User: How does this nanobody sit on its target, a HIT domain-containing protein from the Microgenomates group?

Target: MNDTSTGSVQDCVFCKIVAGEIPAKKEYEDNDILVFRDIHPKATIHLLIVPKKHIEQFADLVDDTWEIWLKMNKMAQELIASFELRKVGYRLVVNGAGAALIQHLHLHLLGEIEHTMDI

Starting design: QWQLVESGGGLVQAGGSLRLSCTASGFINSTDLYGWYRQTAGNEREWVALIFGEGFIYYADSVKGRFTISRDNAKNTVYLQMNSLKPEDTAVYYCTALVFDEKWRRFYWYWGQGTPVTVSS

Co-folded model of the target and the binder:
Amino acid sequence: MNDTSTGSVQDCVFCKIVAGEIPAKKEYEDNDILVFRDIHPKATIHLLIVPKKHIEQFADLVDDTWEIWLKMNKMAQELIASFELRKVGYRLVVNGAGAALIQHLHLHLLGEIEHTMDI
Amino acid sequence: QWQLVESGGGLVQAGGSLRLSCTASGFINSTDLYGWYRQTAGNEREWVALIFGEGFIYYADSVKGRFTISRDNAKNTVYLQMNSLKPEDTAVYYCTALVFDEKWRRFYWYWGQGTPVTVSS
């Protein structure tokens, strides 16, 4: 199972978080999605909205998983409201392929952005 | 070759204390997870105390207030101070690091060999 001298490739860090094998500061959870805080926040509010199903990136969305994507975006809207981010500014970001650190679809919600940020 | 070496386990009476240490052979970055899991016979390993990068720390509910994780960057070492030990803390404690390899843009999960801790009542 474990190798004391050689690292093993992890299946997916976010799947481990969903399973409770790696802890996270969770903000919301249901049967389909998990919302938790990014450990290296790029803004005062930095949340990751992730599907519990392992979907590698936005480009892999198909009929069945498009409903999950819609739910993730509706959750982002609810979080914008609950954190009152309309007052201070927000950004939604999805990275894919080489732009993403973790190959598990995740929607970044960045909040308290009072100035235009470079893209 | 990347390695983790644990020490500090042993036999202790309930209410006592132990300090585990774990030294990494490689550099630990701010994107990495470092810390401790434990395993009892017949069960899956469970996380105990973890530190991410420079200070994002998690404790399992069963150890909060009793265990303290810390790190010494100069020695590339993480410590677990275990106070007020209970018989249910008896387990093999594993040091672990989840390390991002920028060349392959992947996380690699490294484990120590484990150090037994027995807490007698």
């Amino acid at each position: 199972m474990n190798d004391t001298s050689t690292g093993s490739v992890q299946d997916c860090v976010f799947c481990k978080i969903v399973a409770g094998e790696i802890p996270a500061k969770k903000e919301y959870e249901d049967n389909d999605i998990l919302v938790f805080r990014d450990i290296h926040p790029k803004a005062t509010i930095h949340l990751l909205i992730v599907p519990k199903k392992h979907i590698e990136q936005f480009a892999d969305l198909v009929d069945d998983t498009w409903e999950i994507w819609l739910k993730m975006n509706k959750m982002a809207q609810e979080l914008i409201a609950s954190f009152e981010l309309r007052k201070v500014g927000y950004r939604l970001v999805v990275n894919g392929a080489g732009a993403a650190l973790i190959q598990h679809l995740h929607l970044h919600l960045l909040g308290e952005i009072e100035h235009t940020m470079d893209i | 070759q990347w390695q983790l070496v644990e020490s500090g386990g042993g036999l202790v009476q309930a209410g006592g204390s132990l300090r585990l240490s774990c030294t990494a052979s490689g550099f630990i970055n701010s994107t990495d997870l470092y810390g401790w899991y434990r395993q009892t016979a017949g069960n899956e390993r469970e996380w105990v105390a973890l530190i991410f990068g420079e200070g994002f720390i998690y404790y399992a509910d069963s150890v909060k207030g009793r265990f303290t994780i810390s790190r010494d960057n100069a020695k590339n070492t993480v410590y677990l101070q275990m106070n007020s030990l209970k018989p249910e803390d008896t387990a093999v404690y594993y040091c672990t690091a989840l390390v991002f390899d920028e060349k392959w843009r992947r996380f690699y999960w490294y484990w120590g060999q484990g150090t037994p801790v027995t807490v007698s009542s």

Model: With each chain numbered sequentially, the binder's CDR2 loop covers target Pro23, Ala24 and Ile39, while CDR3 reaches target Val13, Lys16, Ile22, Leu101, Ile102 and the N-terminal stretch. Binder framework residue Tyr37 hydrogen-bonds to the target's Glu21 backbone. All structures here, and all gains, losses and ties, are computed estimates rather than measurements.

User: What happens on changing the binder's glutamate 54 to asparagine, tyrosine 58 to phenylalanine and tryptophan 109 to phenylalanine?

Model: Predicted binding is stronger, and this variant becomes the baseline. Asn54 hydrogen-bonds to the target's Ile39 backbone, where glutamate had no stable partner, and Phe58 adds target Lys25. Phe109 keeps target Lys16 and Ile22 but releases Ser8 and Gln10. No single change can be credited.

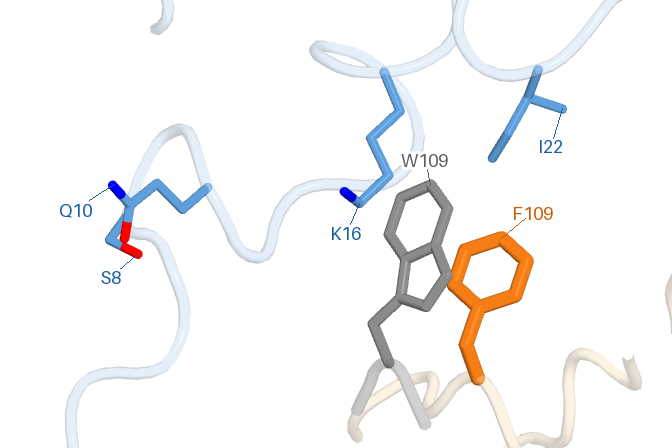
Tryptophan 109 to phenylalanine, old side chain gray and new orange, with target Ser8, Gln10, Lys16 and Ile22 in blue. Here and below, any dashes link polar atoms that lie close in one sampled model; the text goes by what most predictions agree on, which may be fewer bonds.

User: What about returning asparagine 54 to glutamate, with leucine 98 to phenylalanine?

Model: That ranks worse. Glu54 loses the hydrogen bond to target Ile39, Phe98 meets target Val13 as leucine did, and the binder shifts. Asparagine's amide can donate a hydrogen bond, so it may suit this backbone better than a carboxylate.

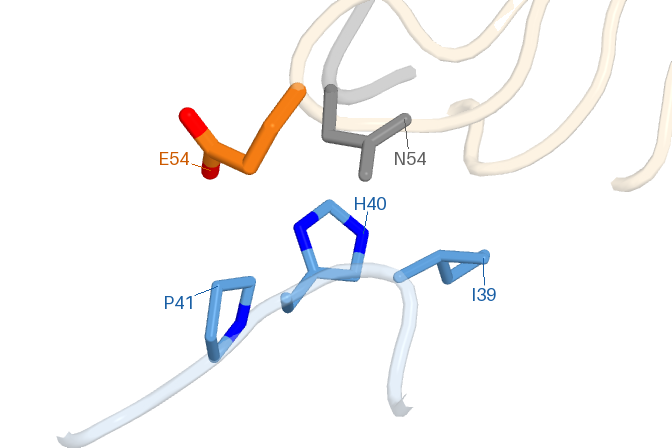
Asparagine 54 to glutamate, beside target Ile39, His40 and Pro41.

User: Aspartate 32 to leucine and phenylalanine 100 to tyrosine?

Model: The pair is predicted to be harmful. Leu32 cannot keep aspartate's hydrogen bond to target His40, and binder Phe52 leaves target Ile22 and Pro23. Tyr100 retains target Leu101. Losing the polar link may contribute.

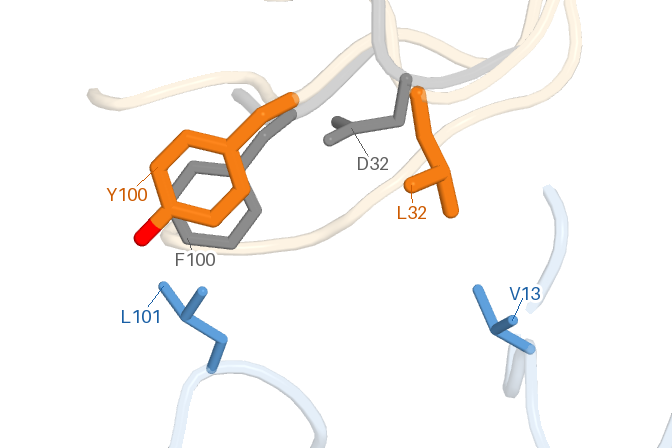
Aspartate 32 to leucine and phenylalanine 100 to tyrosine near target Val13 and Leu101, with the old binder overlaid on the new pose.

User: Aspartate 32 to glutamate, asparagine 54 to tyrosine and phenylalanine 58 to leucine?

Model: Predicted binding is far weaker. The old residues engaged target His40, Ile39 and Pro23 through Lys25, but the variant cannot be placed reliably, so its contacts are unknown.

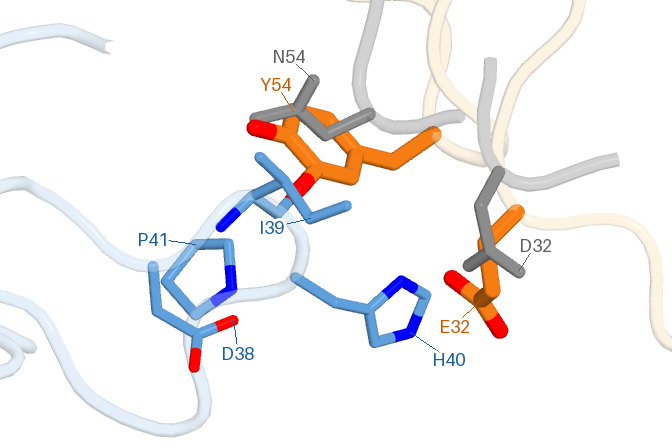
Asparagine 54 to tyrosine and aspartate 32 to glutamate, near target Asp38 through Pro41.

User: How about phenylalanine 52 to tyrosine and phenylalanine 56 to valine?

Model: This is predicted to be harmless, ranking about level, so the baseline stays. The binder moves and both new residues lie against target Ile39, with position 52 giving up target Ile22 and Pro23, and position 56 leaving Lys25. One hydrophobic arrangement seems to substitute for another.

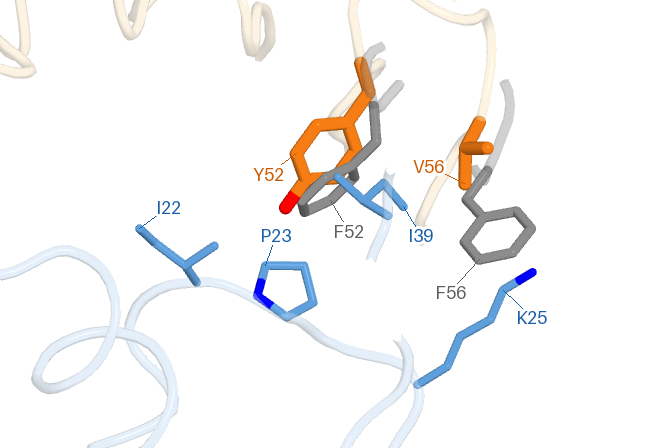
Phenylalanine 52 to tyrosine and phenylalanine 56 to valine, with target Ile22, Pro23, Lys25 and Ile39.

User: Phenylalanine 58 to tyrosine, phenylalanine 100 to glycine and phenylalanine 107 to tryptophan?

Model: The modelled interface deteriorates. Tyr58 loses target Lys25, and Gly100, lacking a side chain, loses target Leu101. Trp107 reaches that leucine as the binder repositions, apparently without making up the difference.

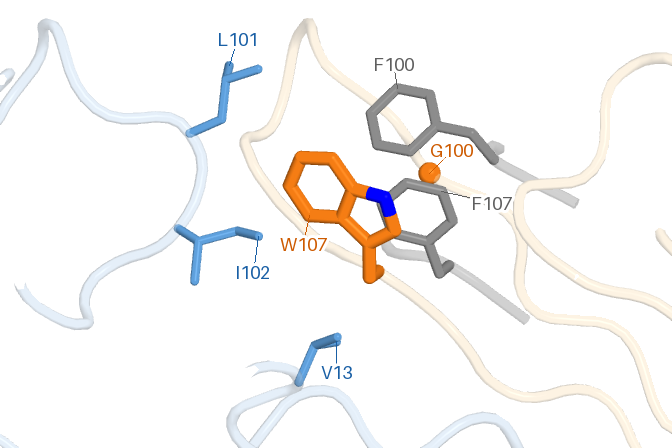
Phenylalanine 107 to tryptophan and phenylalanine 100 to glycine, with target Val13, Leu101 and Ile102.

User: Glycine 53 to proline, phenylalanine 58 to valine and phenylalanine 100 to histidine?

Model: This ranks far worse, with no trustworthy placement. The rings that covered target Pro23 and Leu101 are replaced, and proline may strain CDR2, though these explanations are conjecture.

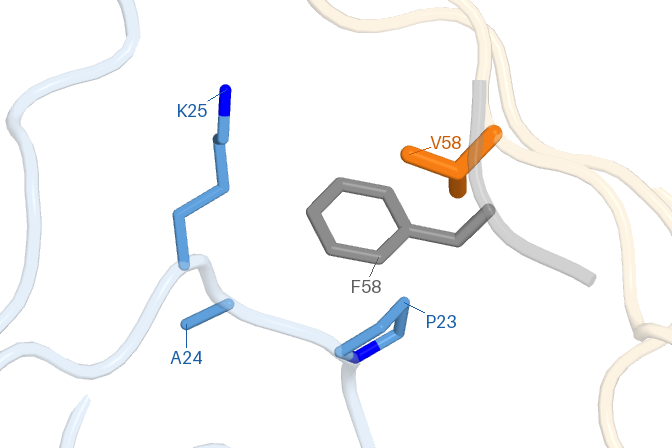
Phenylalanine 58 to valine, beside target Pro23, Ala24 and Lys25.

User: And leucine 33 to lysine with arginine 106 to lysine?

Model: It is computed to be highly unfavorable. Leu33 grazed target Ile22 and Arg106 rested against target Thr6; the new arrangement is uncertain. A charge beside the hydrophobic isoleucine could be costly.

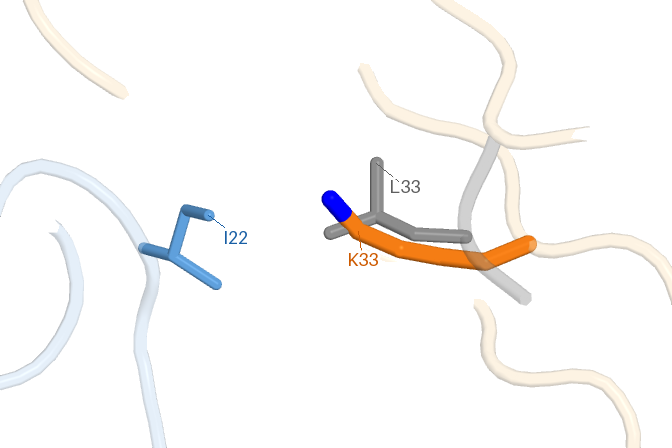
Leucine 33 to lysine near target Ile22, with the variant overlaid on the earlier pose.

User: Leucine 50 to isoleucine, phenylalanine 58 to glutamate and arginine 106 to asparagine?

Model: Predicted binding is much weaker. Ile50 keeps target Pro23, while Asn106 loses target Thr6. Glu58 forms a salt bridge with target Lys25 but gives up the ring's broad packing, suggesting that charge pairing is a poor substitute here.

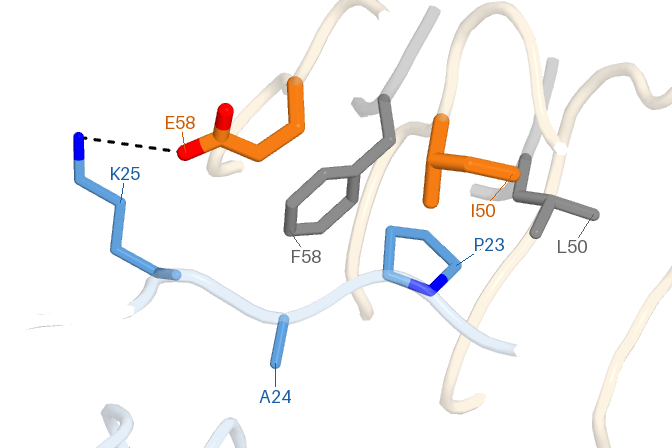
Phenylalanine 58 to glutamate and leucine 50 to isoleucine, with target Pro23, Ala24 and Lys25.

User: Phenylalanine 56 to valine, phenylalanine 58 to tyrosine and phenylalanine 107 to tyrosine?

Model: The variant ranks worse. The binder shifts: Val56 has no lasting contact, Tyr58 keeps only target Pro23, and Tyr107 keeps target Ile102 but loses Val13. The added hydroxyls may fit these largely nonpolar patches poorly.

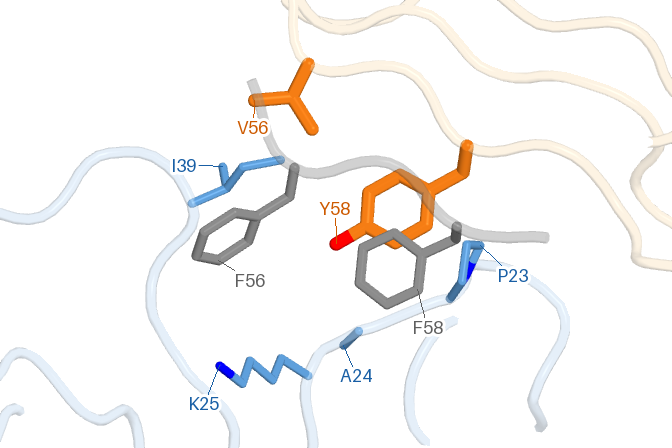
Phenylalanine 58 to tyrosine and phenylalanine 56 to valine, with target Pro23, Ala24, Lys25 and Ile39.

User: Leucine 98 to methionine, arginine 106 to tyrosine and phenylalanine 109 to tyrosine?

Model: Together they are predicted to be very harmful. The old residues touched target Val13, Thr6, Lys16 and Ile22. Without a dependable model of the new complex, contacts cannot explain the drop.

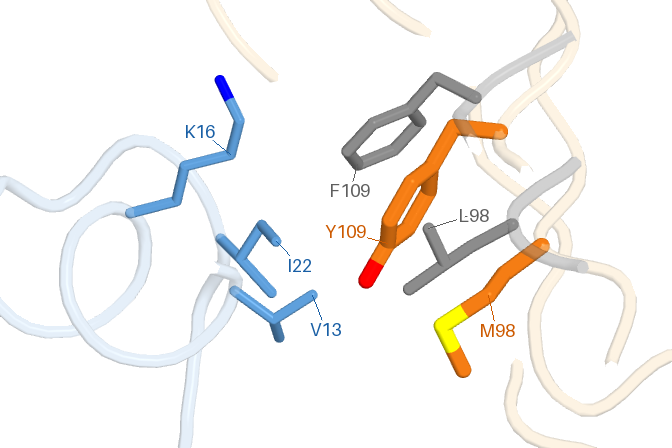
Phenylalanine 109 to tyrosine and leucine 98 to methionine, overlaid on the earlier pose near target Val13, Lys16 and Ile22.

User: Leucine 33 to phenylalanine, phenylalanine 52 to tyrosine and glycine 53 to aspartate?

Model: The modelled interface improves, and all three changes enter the baseline. Phe33 settles against target Ile22, which leucine only brushed, and Asp53 hydrogen-bonds to target His40, which glycine scarcely reached. Tyr52 keeps target Ile39 but leaves Ile22 and Pro23. Fuller packing and a new polar link plausibly help, though neither is isolated.

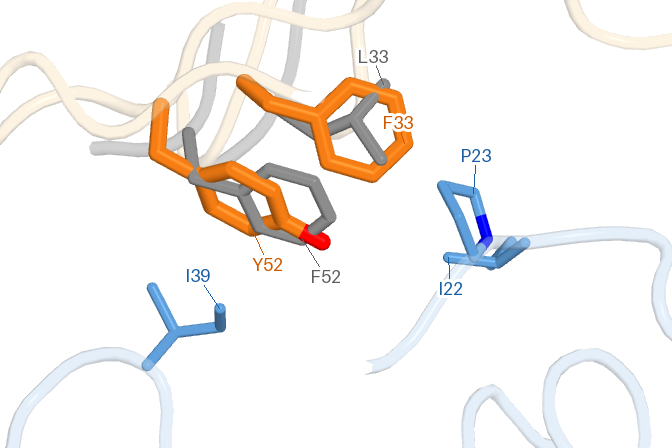
Phenylalanine 52 to tyrosine and leucine 33 to phenylalanine near target Ile22, Pro23 and Ile39, with the old binder overlaid on the new pose.

User: Phenylalanine 56 to leucine, leucine 98 to isoleucine and phenylalanine 109 to serine?

Model: That ranks far worse. Leu56 loses target Lys25, and Ile98 loses target Val13. Ser109 gains a backbone hydrogen bond with target Ser8 but abandons Lys16 and Ile22, probably being too small to cover them.

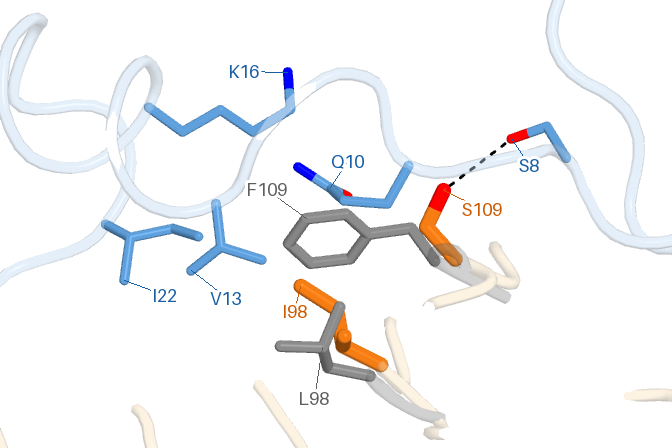
Phenylalanine 109 to serine and leucine 98 to isoleucine, with target Ser8, Val13, Lys16 and Ile22.

User: What of aspartate 32 to leucine with phenylalanine 56 to valine?

Model: The pair is computed to be favorable and joins the baseline. Position 32 only skims target His40 before and after, while Val56 keeps target Ile39 and drops Lys25, so contacts do not explain the gain. Leu32 appeared in an unfavorable variant earlier; perhaps Asp32 is dispensable now that binder Asp53 holds the histidine.

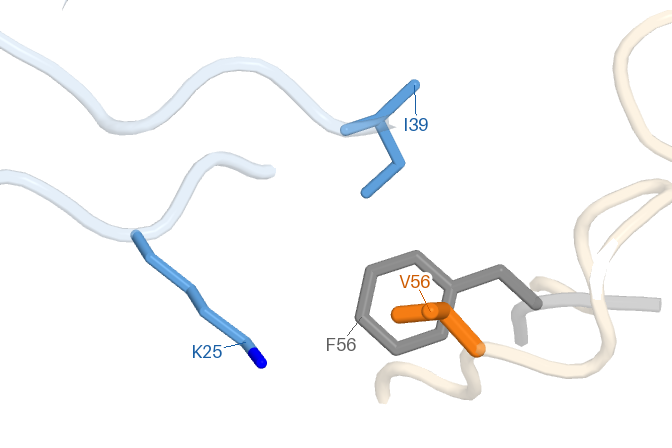
Phenylalanine 56 to valine, with target Lys25 and Ile39.

User: Tyrosine 52 to phenylalanine, asparagine 54 to tyrosine and tryptophan 104 to threonine?

Model: Predicted binding is weaker. Phe52 still meets target Ile39, and position 104 has no stable contact either way. Tyr54 stays against target His40 but loses the hydrogen bond to the Ile39 backbone, again suggesting that asparagine matters.

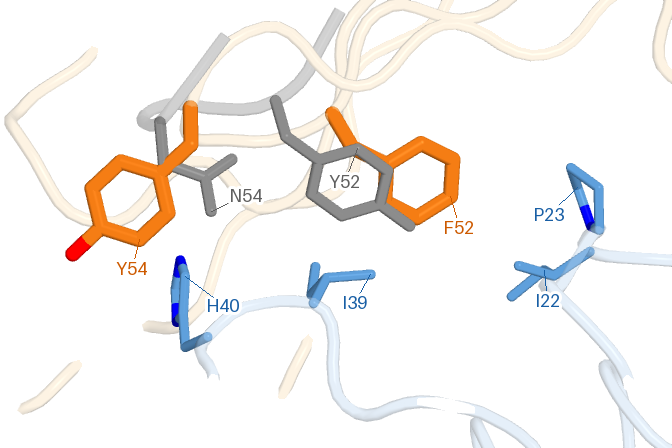
Tyrosine 52 to phenylalanine and asparagine 54 to tyrosine, with target Ile22, Pro23, Ile39 and His40.

User: Phenylalanine 58 to valine, phenylalanine 107 to threonine and phenylalanine 109 to tyrosine?

Model: The modelled interface deteriorates sharply. In a shifted pose, Val58 retains only target Pro23, and Thr107 loses target Val13 and hardly reaches Leu101 and Ile102. Tyr109 adds target Asp11, but removing two rings likely outweighs that.

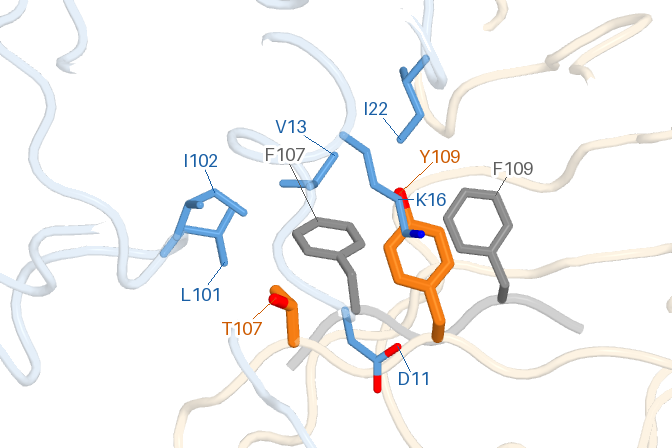
Phenylalanine 109 to tyrosine and phenylalanine 107 to threonine, with target Asp11, Val13, Lys16, Ile22, Leu101 and Ile102.

User: Valine 56 to methionine and phenylalanine 58 to tryptophan?

Model: This is computed to be unfavorable. Met56 keeps target Ile39, and Trp58 keeps target Pro23 through Lys25 and Ile39. The unchanged partners leave the decline unexplained.

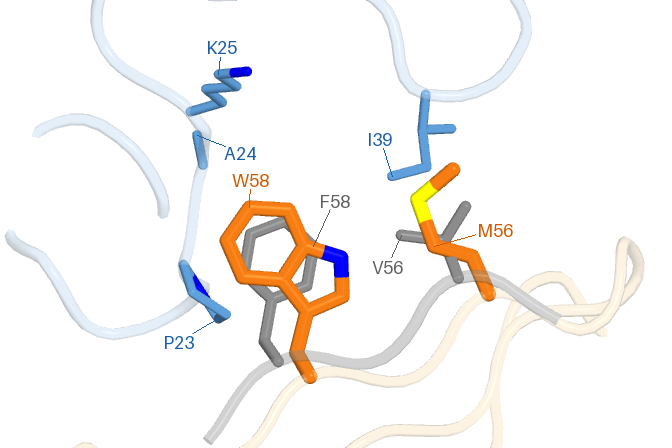
Phenylalanine 58 to tryptophan and valine 56 to methionine, with target Pro23, Ala24, Lys25 and Ile39.

User: Which design ranks best overall?

Model: The best is this baseline: QWQLVESGGGLVQAGGSLRLSCTASGFINSTLFYGWYRQTAGNEREWVALIYDNGVIFYADSVKGRFTISRDNAKNTVYLQMNSLKPEDTAVYYCTALVFDEKWRRFYFYWGQGTPVTVSS

It differs from the start by Leu32, Phe33, Tyr52, Asp53, Asn54, Val56, Phe58 and Phe109, and ranks far better, with a confidently predicted interface.

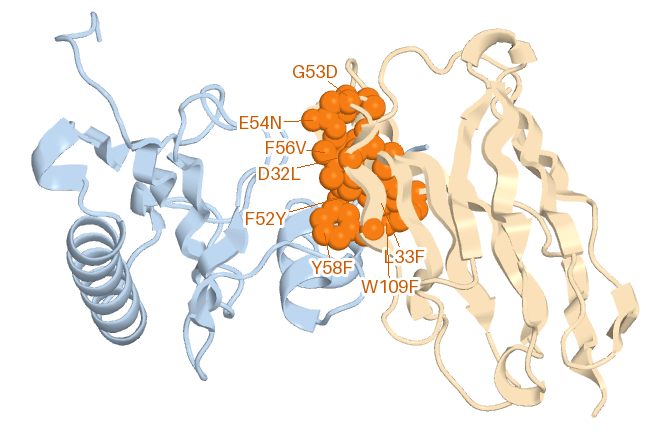
The final complex, target pale blue and binder pale orange, with side chains that differ from the start as orange spheres.

User: What does this target want from a binder?

Model: The predictions favor aromatic cover for its hydrophobic patches: binder Phe58 over target Pro23 through Lys25, Phe33 and Phe109 against target Ile22, Phe100 on target Leu101, and Phe107 across target Val13, Leu101 and Ile102. Binder Trp47 and Leu50 also cover target Pro23. Beside target Ile39, binder position 52 accepts phenylalanine or tyrosine, and valine suffices at 56.

They also favor short polar side chains at the neighboring loop, with binder Asp53 bonding to target His40 and Asn54 to the target's Ile39 backbone. Elsewhere, binder Tyr37 bonds to the target's Glu21 backbone, and Arg106 forms a salt bridge with target Asp11.

Because the changes come in groups, individual preferences remain inferences. With that caution, the predictions argue against replacing binder Phe58 or Asn54, putting small residues at 100, 107 or 109, or placing a positive charge at 33.